# Substitutions in a minibinder against glutathione transferase

The starting design is a 91-residue minibinder that sits with its second helix against the helices of an insect glutathione transferase and its third strand paired with a target strand. All structures and binding effects described here are computed, and none is measured.

Target sequence: MPMGQMPVLEVDGKRVHQSLAMCRYVAKQINLAGDNPLEALQIDAIVDTINDFRLKIAIVAYEPDDMVKEKKMITLNNEVIPFYLTKLNVIAKENNGHLVLGKPTWADVYFAGILDYLNYLTKTNLLENFPNLQEVVNKVLDNENIKAYIAKRPITEV

Starting design: VNLEDYGIDPDLEDDDLLVIEIEEPDEEPAVSVMPANYGEPDGKVSEKLLRYTAENAQKRLAALFRLIYAGGNPNATIKLYKLSRRSRRRQ

The predicted pose of the binder on its target:
């Protein structure tokens, strides 16, 4: 299933198959992308930060050389993860358990949605020492449709 | 999509609906429905549809979550489409 390695979005019968653009488009349609262009910019900036974090984890996790991967994992665990999570945790505190604008946005949903994958890739509980970020995720997961979906869909190795 | 399966009256007088539909193997489709012009400040939508839209906010958030989470499920398809008033009243 080469082309089936990511979900496909169909917009009026036209297929779209790229990542953040799809999420942003859906978020706009369901009113989670800000009330004006400035708010949208602020949300996008936080989402870009989260995506940068995800990519830095992914590039280490998919390193094919086990010795190089082990060395990169040390830097990832000691420097990259603390840098991003400490910063995001402060933001979550300042925004009352949200990642931007002090209210629900797709930034919250994006972070909560990738967390299981990031925990799998890093082999750790990333939010163990980051209670404000845990609150962000808990608010998103306090949704019966999401709970039911996750219960049927454990993260597995790719 | 069968609107009655989601508690939506197919005879709603509003013009167009926006449908988000998530299809995955071995799962019932997850569906969220809202006015096509929802999020436009001057959109014209019946109070009944607005109330339904507000009551189903958690389903819409869940659809976005599934899009993100299904990034690890290559067999998922997320459809976003407009359903006209005529299509709702077909048959």
């Amino acid at each position: 299933m080469p082309m089936g390695q990511m979900p496909v979005l169909e917009v009026d019968g036209k297929r779209v198959h790229q990542s953040l653009a799809m999420c942003r488009y859906v978020a706009k349609q369901i009113n989670l992308a800000g009330d004006n262009p400035l708010e949208a910019l602020q949300i996008d900036a936080i989402v870009d930060t989260i995506n940068d974090f995800r990519l830095k984890i992914a590039i280490v996790a998919y390193e094919p050389d086990d010795m190089v991967k082990e060395k990169k994992m040390i830097t990832l665990n000691n420097e990259v993860i603390p840098f991003y999570l400490t910063k995001l945790n402060v933001i979550a505190k300042e925004n009352n358990g949200h990642l931007v604008l002090g209210k629900p946005t797709w930034a919250d949903v994006y972070f909560a949605g990738i967390l299981d994958y990031l925990n799998y890739l890093t082999k750790t509980n990333l939010l163990e020492n980051f209670p404000n970020l845990q609150e962000v995720v808990n608010k998103v997961l306090d949704n019966e449709n999401i709970k039911a979906y996750i219960a049927k869909r454990p993260i597995t190795e790719v | 999509v069968n609107l009655e399966d989601y508690g939506i009256d197919p005879d709603l007088e509003d013009d167009d609906l926006l449908v988000i539909e998530i299809e995955e193997p071995d799962e019932e489709p997850a569906v969220s429905v809202m006015p096509a012009n929802y999020g436009e400040p001057d959109g014209k939508v019946s109070e009944k549809l607005l109330r339904y839209t507000a009551e189903n906010a958690q389903k819409r958030l869940a659809a976005l979550f599934r899009l993100i989470y299904a990034g690890g499920n290559p067999n998922a398809t997320i459809k976003l489409y407009k359903l006209s008033r005529r299509s709702r009243r077909r048959q």

The binder's helix presses Leu61, Leu64, Phe65 and Ile68 onto a largely nonpolar surface around target Val109. Binder residues Ala76, Ile78 and Leu80 make backbone hydrogen bonds along target Val8, Glu10 and Asp12. Each variant is made from, and compared with, the working design, the best binder so far.

## Isoleucine in place of Ala76, tryptophan in place of Leu80

What does extra bulk do in and beside the third strand? It is predicted to be damaging, and no reliable pose emerges. Leu80 rests against target Tyr25, Val26 and Gln29, where tryptophan may be too large, although either substitution could be responsible.

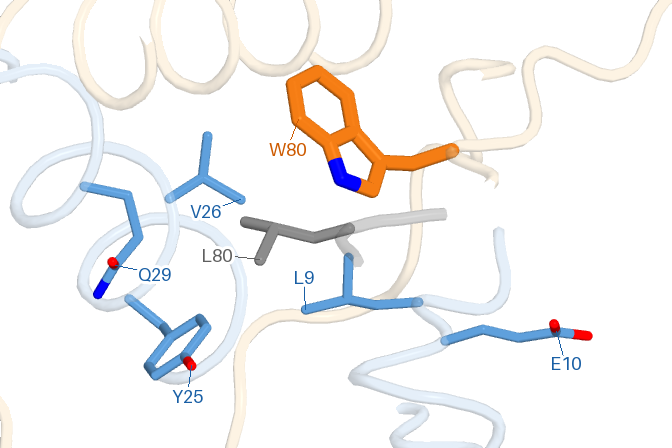
Tryptophan (orange) in place of Leu80 (gray), overlaid on the earlier pose, with target Tyr25, Val26 and Gln29 in blue. Only one of the repeated predictions is pictured each time, with dashes for its possible hydrogen bonds; the text goes by what most predictions agree on, which may be fewer bonds.

## Tyrosine in place of Ile20

How does an aromatic ring fare on the first strand? The calculation disfavors it. Ile20 only grazes target Val26 and Ile30, and the variant cannot be placed with confidence. Tyrosine might disrupt the binder's own packing.

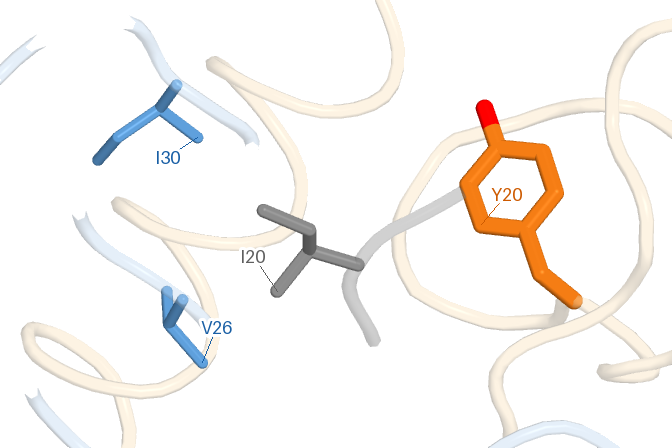
Tyrosine in place of Ile20, overlaid on the earlier pose beside target Val26 and Ile30.

## Arginine in place of both Tyr69 and Lys79

What about one arginine on the helix and another on the strand? The pair is a predicted gain and enters the working design. Arg79 adds a salt bridge to target Glu10, which lysine merely lay against. Arg69 trades tyrosine's contacts, including a hydrogen bond to target Asp116, for one to the backbone of target Gly113, and comes near the like charge of target Arg153. The salt bridge may help, but neither substitution is tested alone.

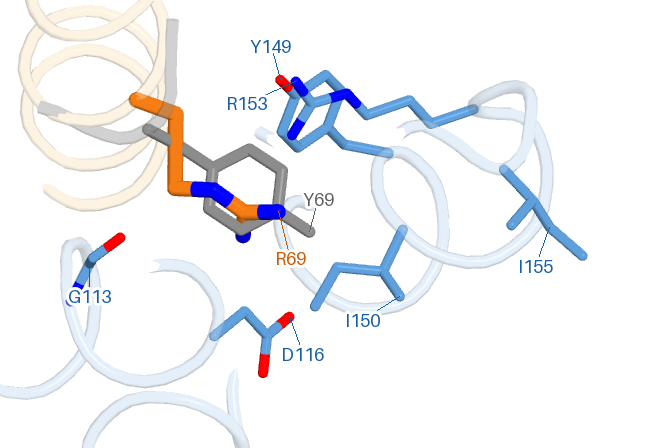
Arginine in place of Tyr69, with target Gly113, Asp116, Tyr149 and Arg153.

## Lysine in place of Leu80

And a positive charge one position further along the strand? Predicted binding is sharply reduced, with no dependable pose. Leu80 now nestles against target Val11, Met22 and Val26, so lysine probably puts a charge where nothing compensates for its lost water.

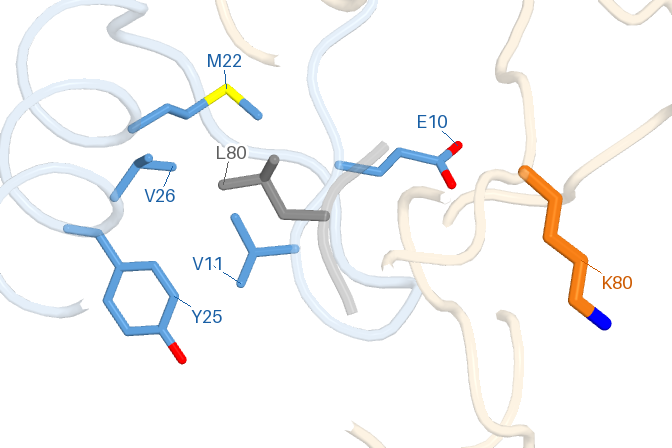
Lysine in place of Leu80, overlaid on the earlier pose near target Val11, Met22 and Val26.

## Aspartate in place of Gln58, isoleucine in place of Leu80

What follows from an acid on the helix and leucine's isomer on the strand? The pair is predicted to be tolerated, though it is not kept. Asp58 retains the backbone hydrogen bond to target Asn143. Ile80 preserves the strand pairing and meets target Met22 and Tyr25, suggesting that a medium aliphatic side chain suffices.

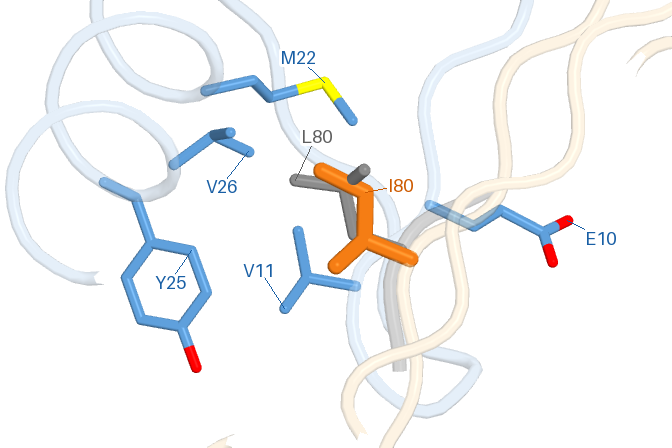
Isoleucine in place of Leu80, with target Val11, Met22, Tyr25 and Val26.

## Serine in place of Ile78, histidine in place of Arg79

How does the middle of that strand respond to these two? The predicted loss is large, and the pose becomes uncertain. Serine cannot match isoleucine's nonpolar cover of target Leu9 and Met22, and mostly neutral histidine is a poorer partner for target Glu10. Either could explain the loss.

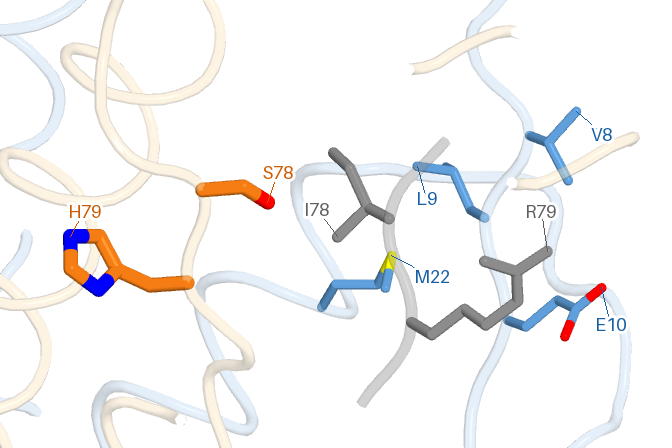
Serine in place of Ile78 and histidine in place of Arg79, overlaid on the earlier pose by target Leu9, Glu10 and Met22.

## Isoleucine in place of Arg60

Does removing this charge from the helix matter? Predicted binding is essentially unchanged, and the working design stands. Both side chains lean on target Ile30, so that contact seems to need only a stretch of hydrocarbon.

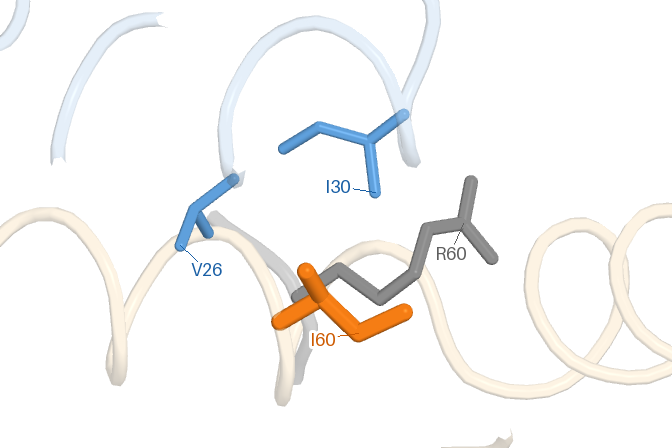
Isoleucine in place of Arg60, with target Val26 and Ile30.

## Glutamine in place of Gly72

What happens when the end of the helix acquires a side chain? The modelled interface improves, and glutamine is carried forward. Glycine scarcely brushes target Met1, whereas glutamine reaches target Ile114 and Tyr117, plausibly covering surface that was left open.

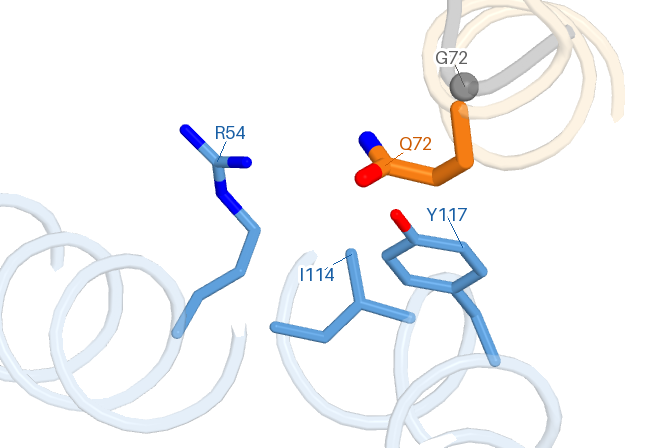
Glutamine in place of Gly72, with target Arg54, Ile114 and Tyr117.

## Leucine in place of Gln72

Would a nonpolar residue behave differently there? The calculation finds little difference, so glutamine stays. Leucine meets the same target residues, Ile114 and Tyr117, which suggests that filling the space matters more than the amide.

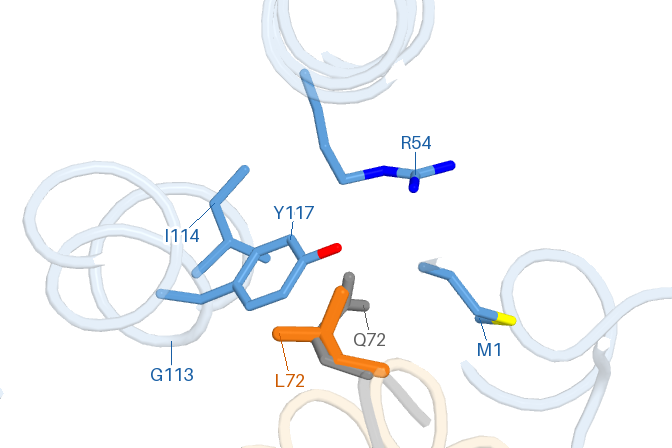
Leucine in place of Gln72, with target Gly113, Ile114 and Tyr117.

## Phenylalanine in place of Leu18, leucine in place of Ala76

What do larger hydrophobic residues bring to the first strand and a loop? They bring a predicted loss. Phe18 touches target Val26 as well as Tyr25, and Leu76 keeps the backbone bond to target Val8. These contacts do not explain the result.

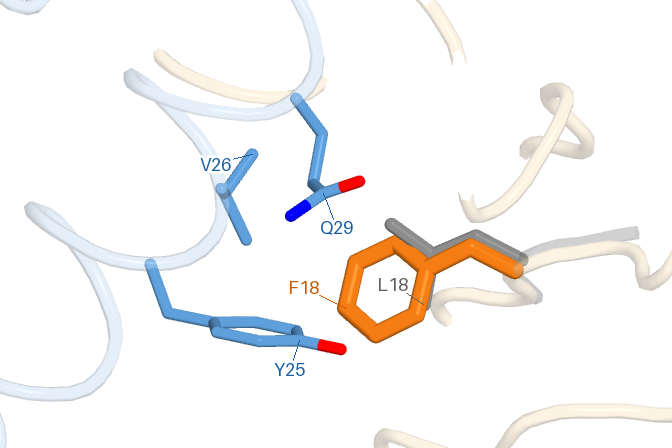
Phenylalanine in place of Leu18, with target Tyr25, Val26 and Gln29.

## Isoleucine in place of both Thr53 and Arg60

What if isoleucine returns to position 60 with another on the same helix? This is predicted to be advantageous, and both are kept. Ile60 still lies on target Ile30, while Ile53 just reaches target Gln29 and Ile30, where threonine had no stable contact. Binder Met34 also gains target Val26 and Gln29. Since Ile60 alone was neutral earlier, Ile53 or the combination probably matters.

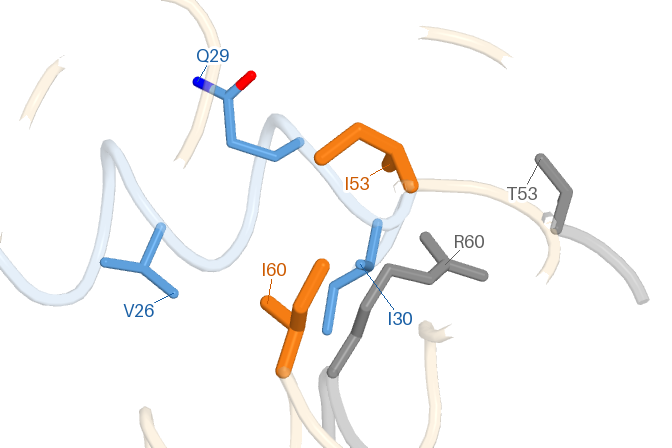
Isoleucine in place of Thr53 and Arg60, with target Val26, Gln29 and Ile30.

## Valine in place of Ile60, phenylalanine in place of Lys82

How about trimming the helix residue while adding a ring to the third strand? The modelled interface deteriorates. Val60 holds on to target Ile30, and Phe82 adds a backbone hydrogen bond to target Asp12. However, binder Leu18 loses target Tyr25, and binder Met34 loses target Val26 and Gln29, which may outweigh the additions.

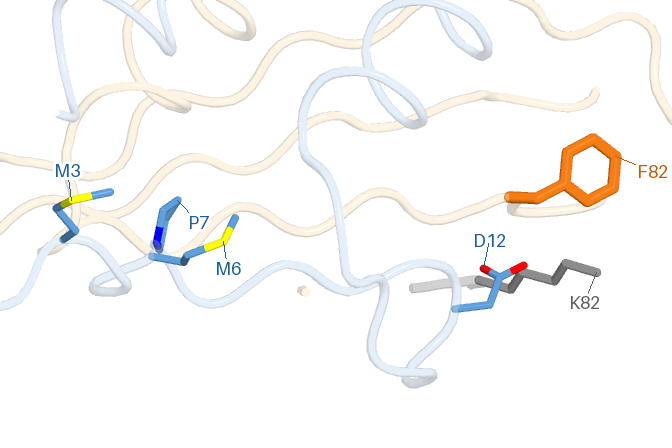
Phenylalanine in place of Lys82, with target Met3, Met6, Pro7 and Asp12.

## Aspartate in place of Pro74

What does an acid do in the loop after the helix? Predicted binding is reduced. Aspartate touches target Gln5, where proline has no consistent contact at this stage, but binder Glu24 loses its hydrogen bond to target Tyr149. Proline's rigidity may help position the loop.

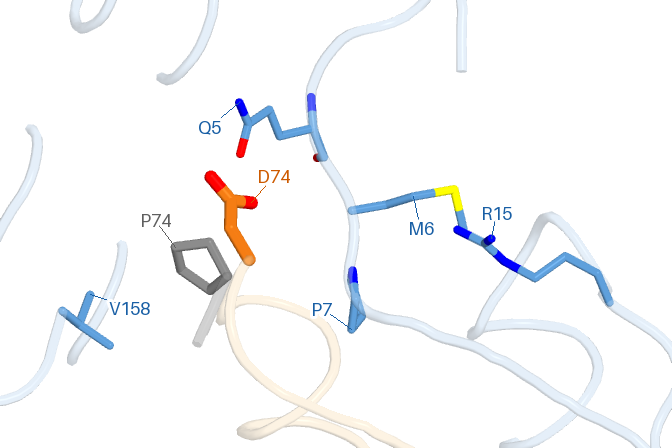
Aspartate in place of Pro74, with target Gln5, Met6 and Pro7.

## Isoleucine in place of Ser32

How does the second strand take a larger, nonpolar residue? The calculation favors it, and it joins the working design. Serine makes no lasting contact, while isoleucine rests on target Val26. Binder Ile20 and Ile78 also engage target Met22, consistent with a more continuous hydrophobic patch.

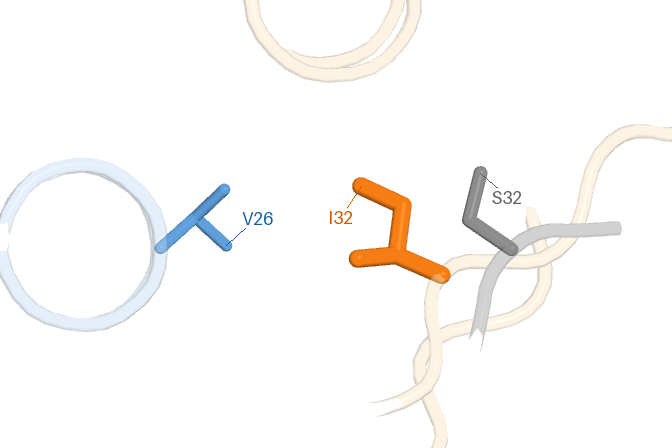
Isoleucine in place of Ser32, with target Val26.

## Phenylalanine in place of Met34, tyrosine in place of Ile53

And aromatic rings on both that strand and the helix? Together they are predicted to be damaging. Phe34 keeps methionine's contacts with target Tyr25, Val26 and Gln29, and Tyr53 settles against that same glutamine. Binder Pro35 loses its backbone hydrogen bond to target Tyr25, perhaps because the added bulk shifts the strand.

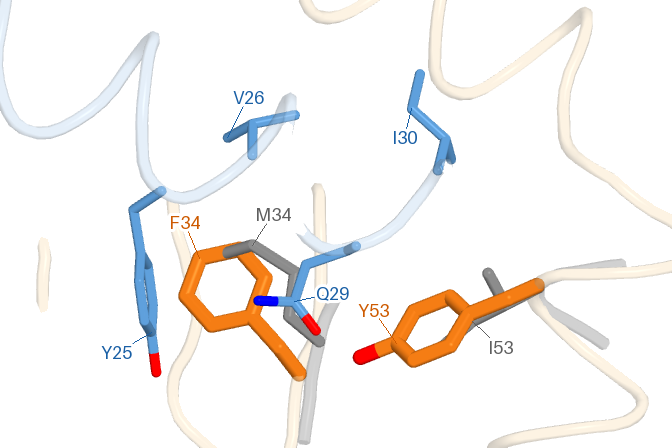
Phenylalanine in place of Met34 and tyrosine in place of Ile53, with target Tyr25, Val26, Gln29 and Ile30.

## Glycine in place of Tyr81

What comes of deleting this side chain from the third strand? It is predicted to be tolerated, and the working design keeps tyrosine. Tyr81 only skims target Asp12 and glycine makes no regular contact, so there seems little to lose.

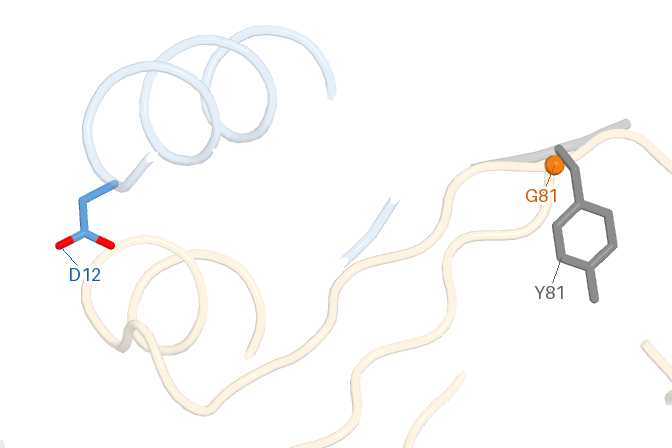
Glycine in place of Tyr81, with target Asp12.

## Serine in place of Ala76

Does a hydroxyl just before that strand make a difference? Predicted binding stays about the same, and alanine is retained. Serine loses the backbone bond to target Val8, suggesting that this end of the pairing is dispensable.

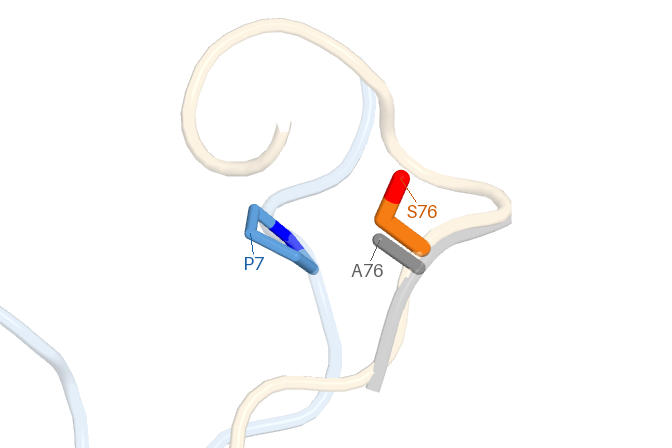
Serine in place of Ala76, with target Pro7.

## What this target wants from a binder

The best design overall carries isoleucine at positions 32, 53 and 60, arginine at 69 and 79, and glutamine at 72. Its predicted binding is far better than the start's, and its interface is modelled with confidence.

Final design: VNLEDYGIDPDLEDDDLLVIEIEEPDEEPAVIVMPANYGEPDGKVSEKLLRYIAENAQKILAALFRLIRAGQNPNATIRLYKLSRRSRRRQ

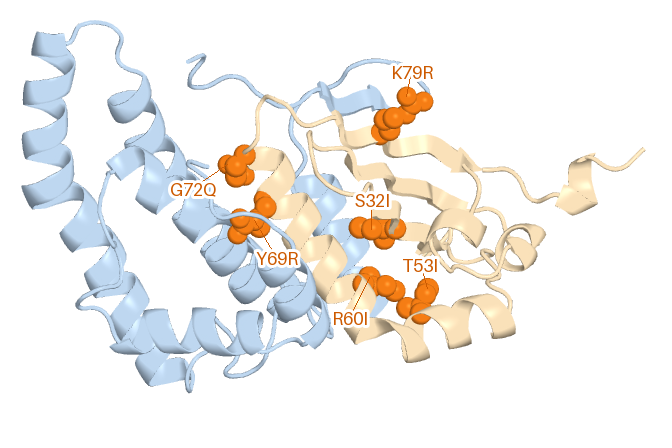
The final complex, with the target pale blue, the binder pale orange and side chains that differ from the start as orange spheres.

The predictions favor a hydrophobic helix face, with binder Leu61, Leu64, Phe65 and Ile68 around target Val109, although these positions are never varied. At position 72 they favor a side chain, glutamine or leucine, that reaches target Ile114 and Tyr117. Isoleucine at 32, and jointly at 53 and 60, suits the patch around target Val26 and Ile30.

On the paired strand, they favor medium aliphatic residues at 78 and 80 against target Met22. Arginines at 69 and 79 are favored together, and in the final model they form salt bridges with target Asp116 and Glu10 respectively.

The calculation most strongly disfavors lysine at 80, and serine at 78 combined with histidine at 79. It also argues against aspartate at 74 and against added aromatic bulk at the sites tried, since every variant introducing phenylalanine, tyrosine or tryptophan is a predicted loss.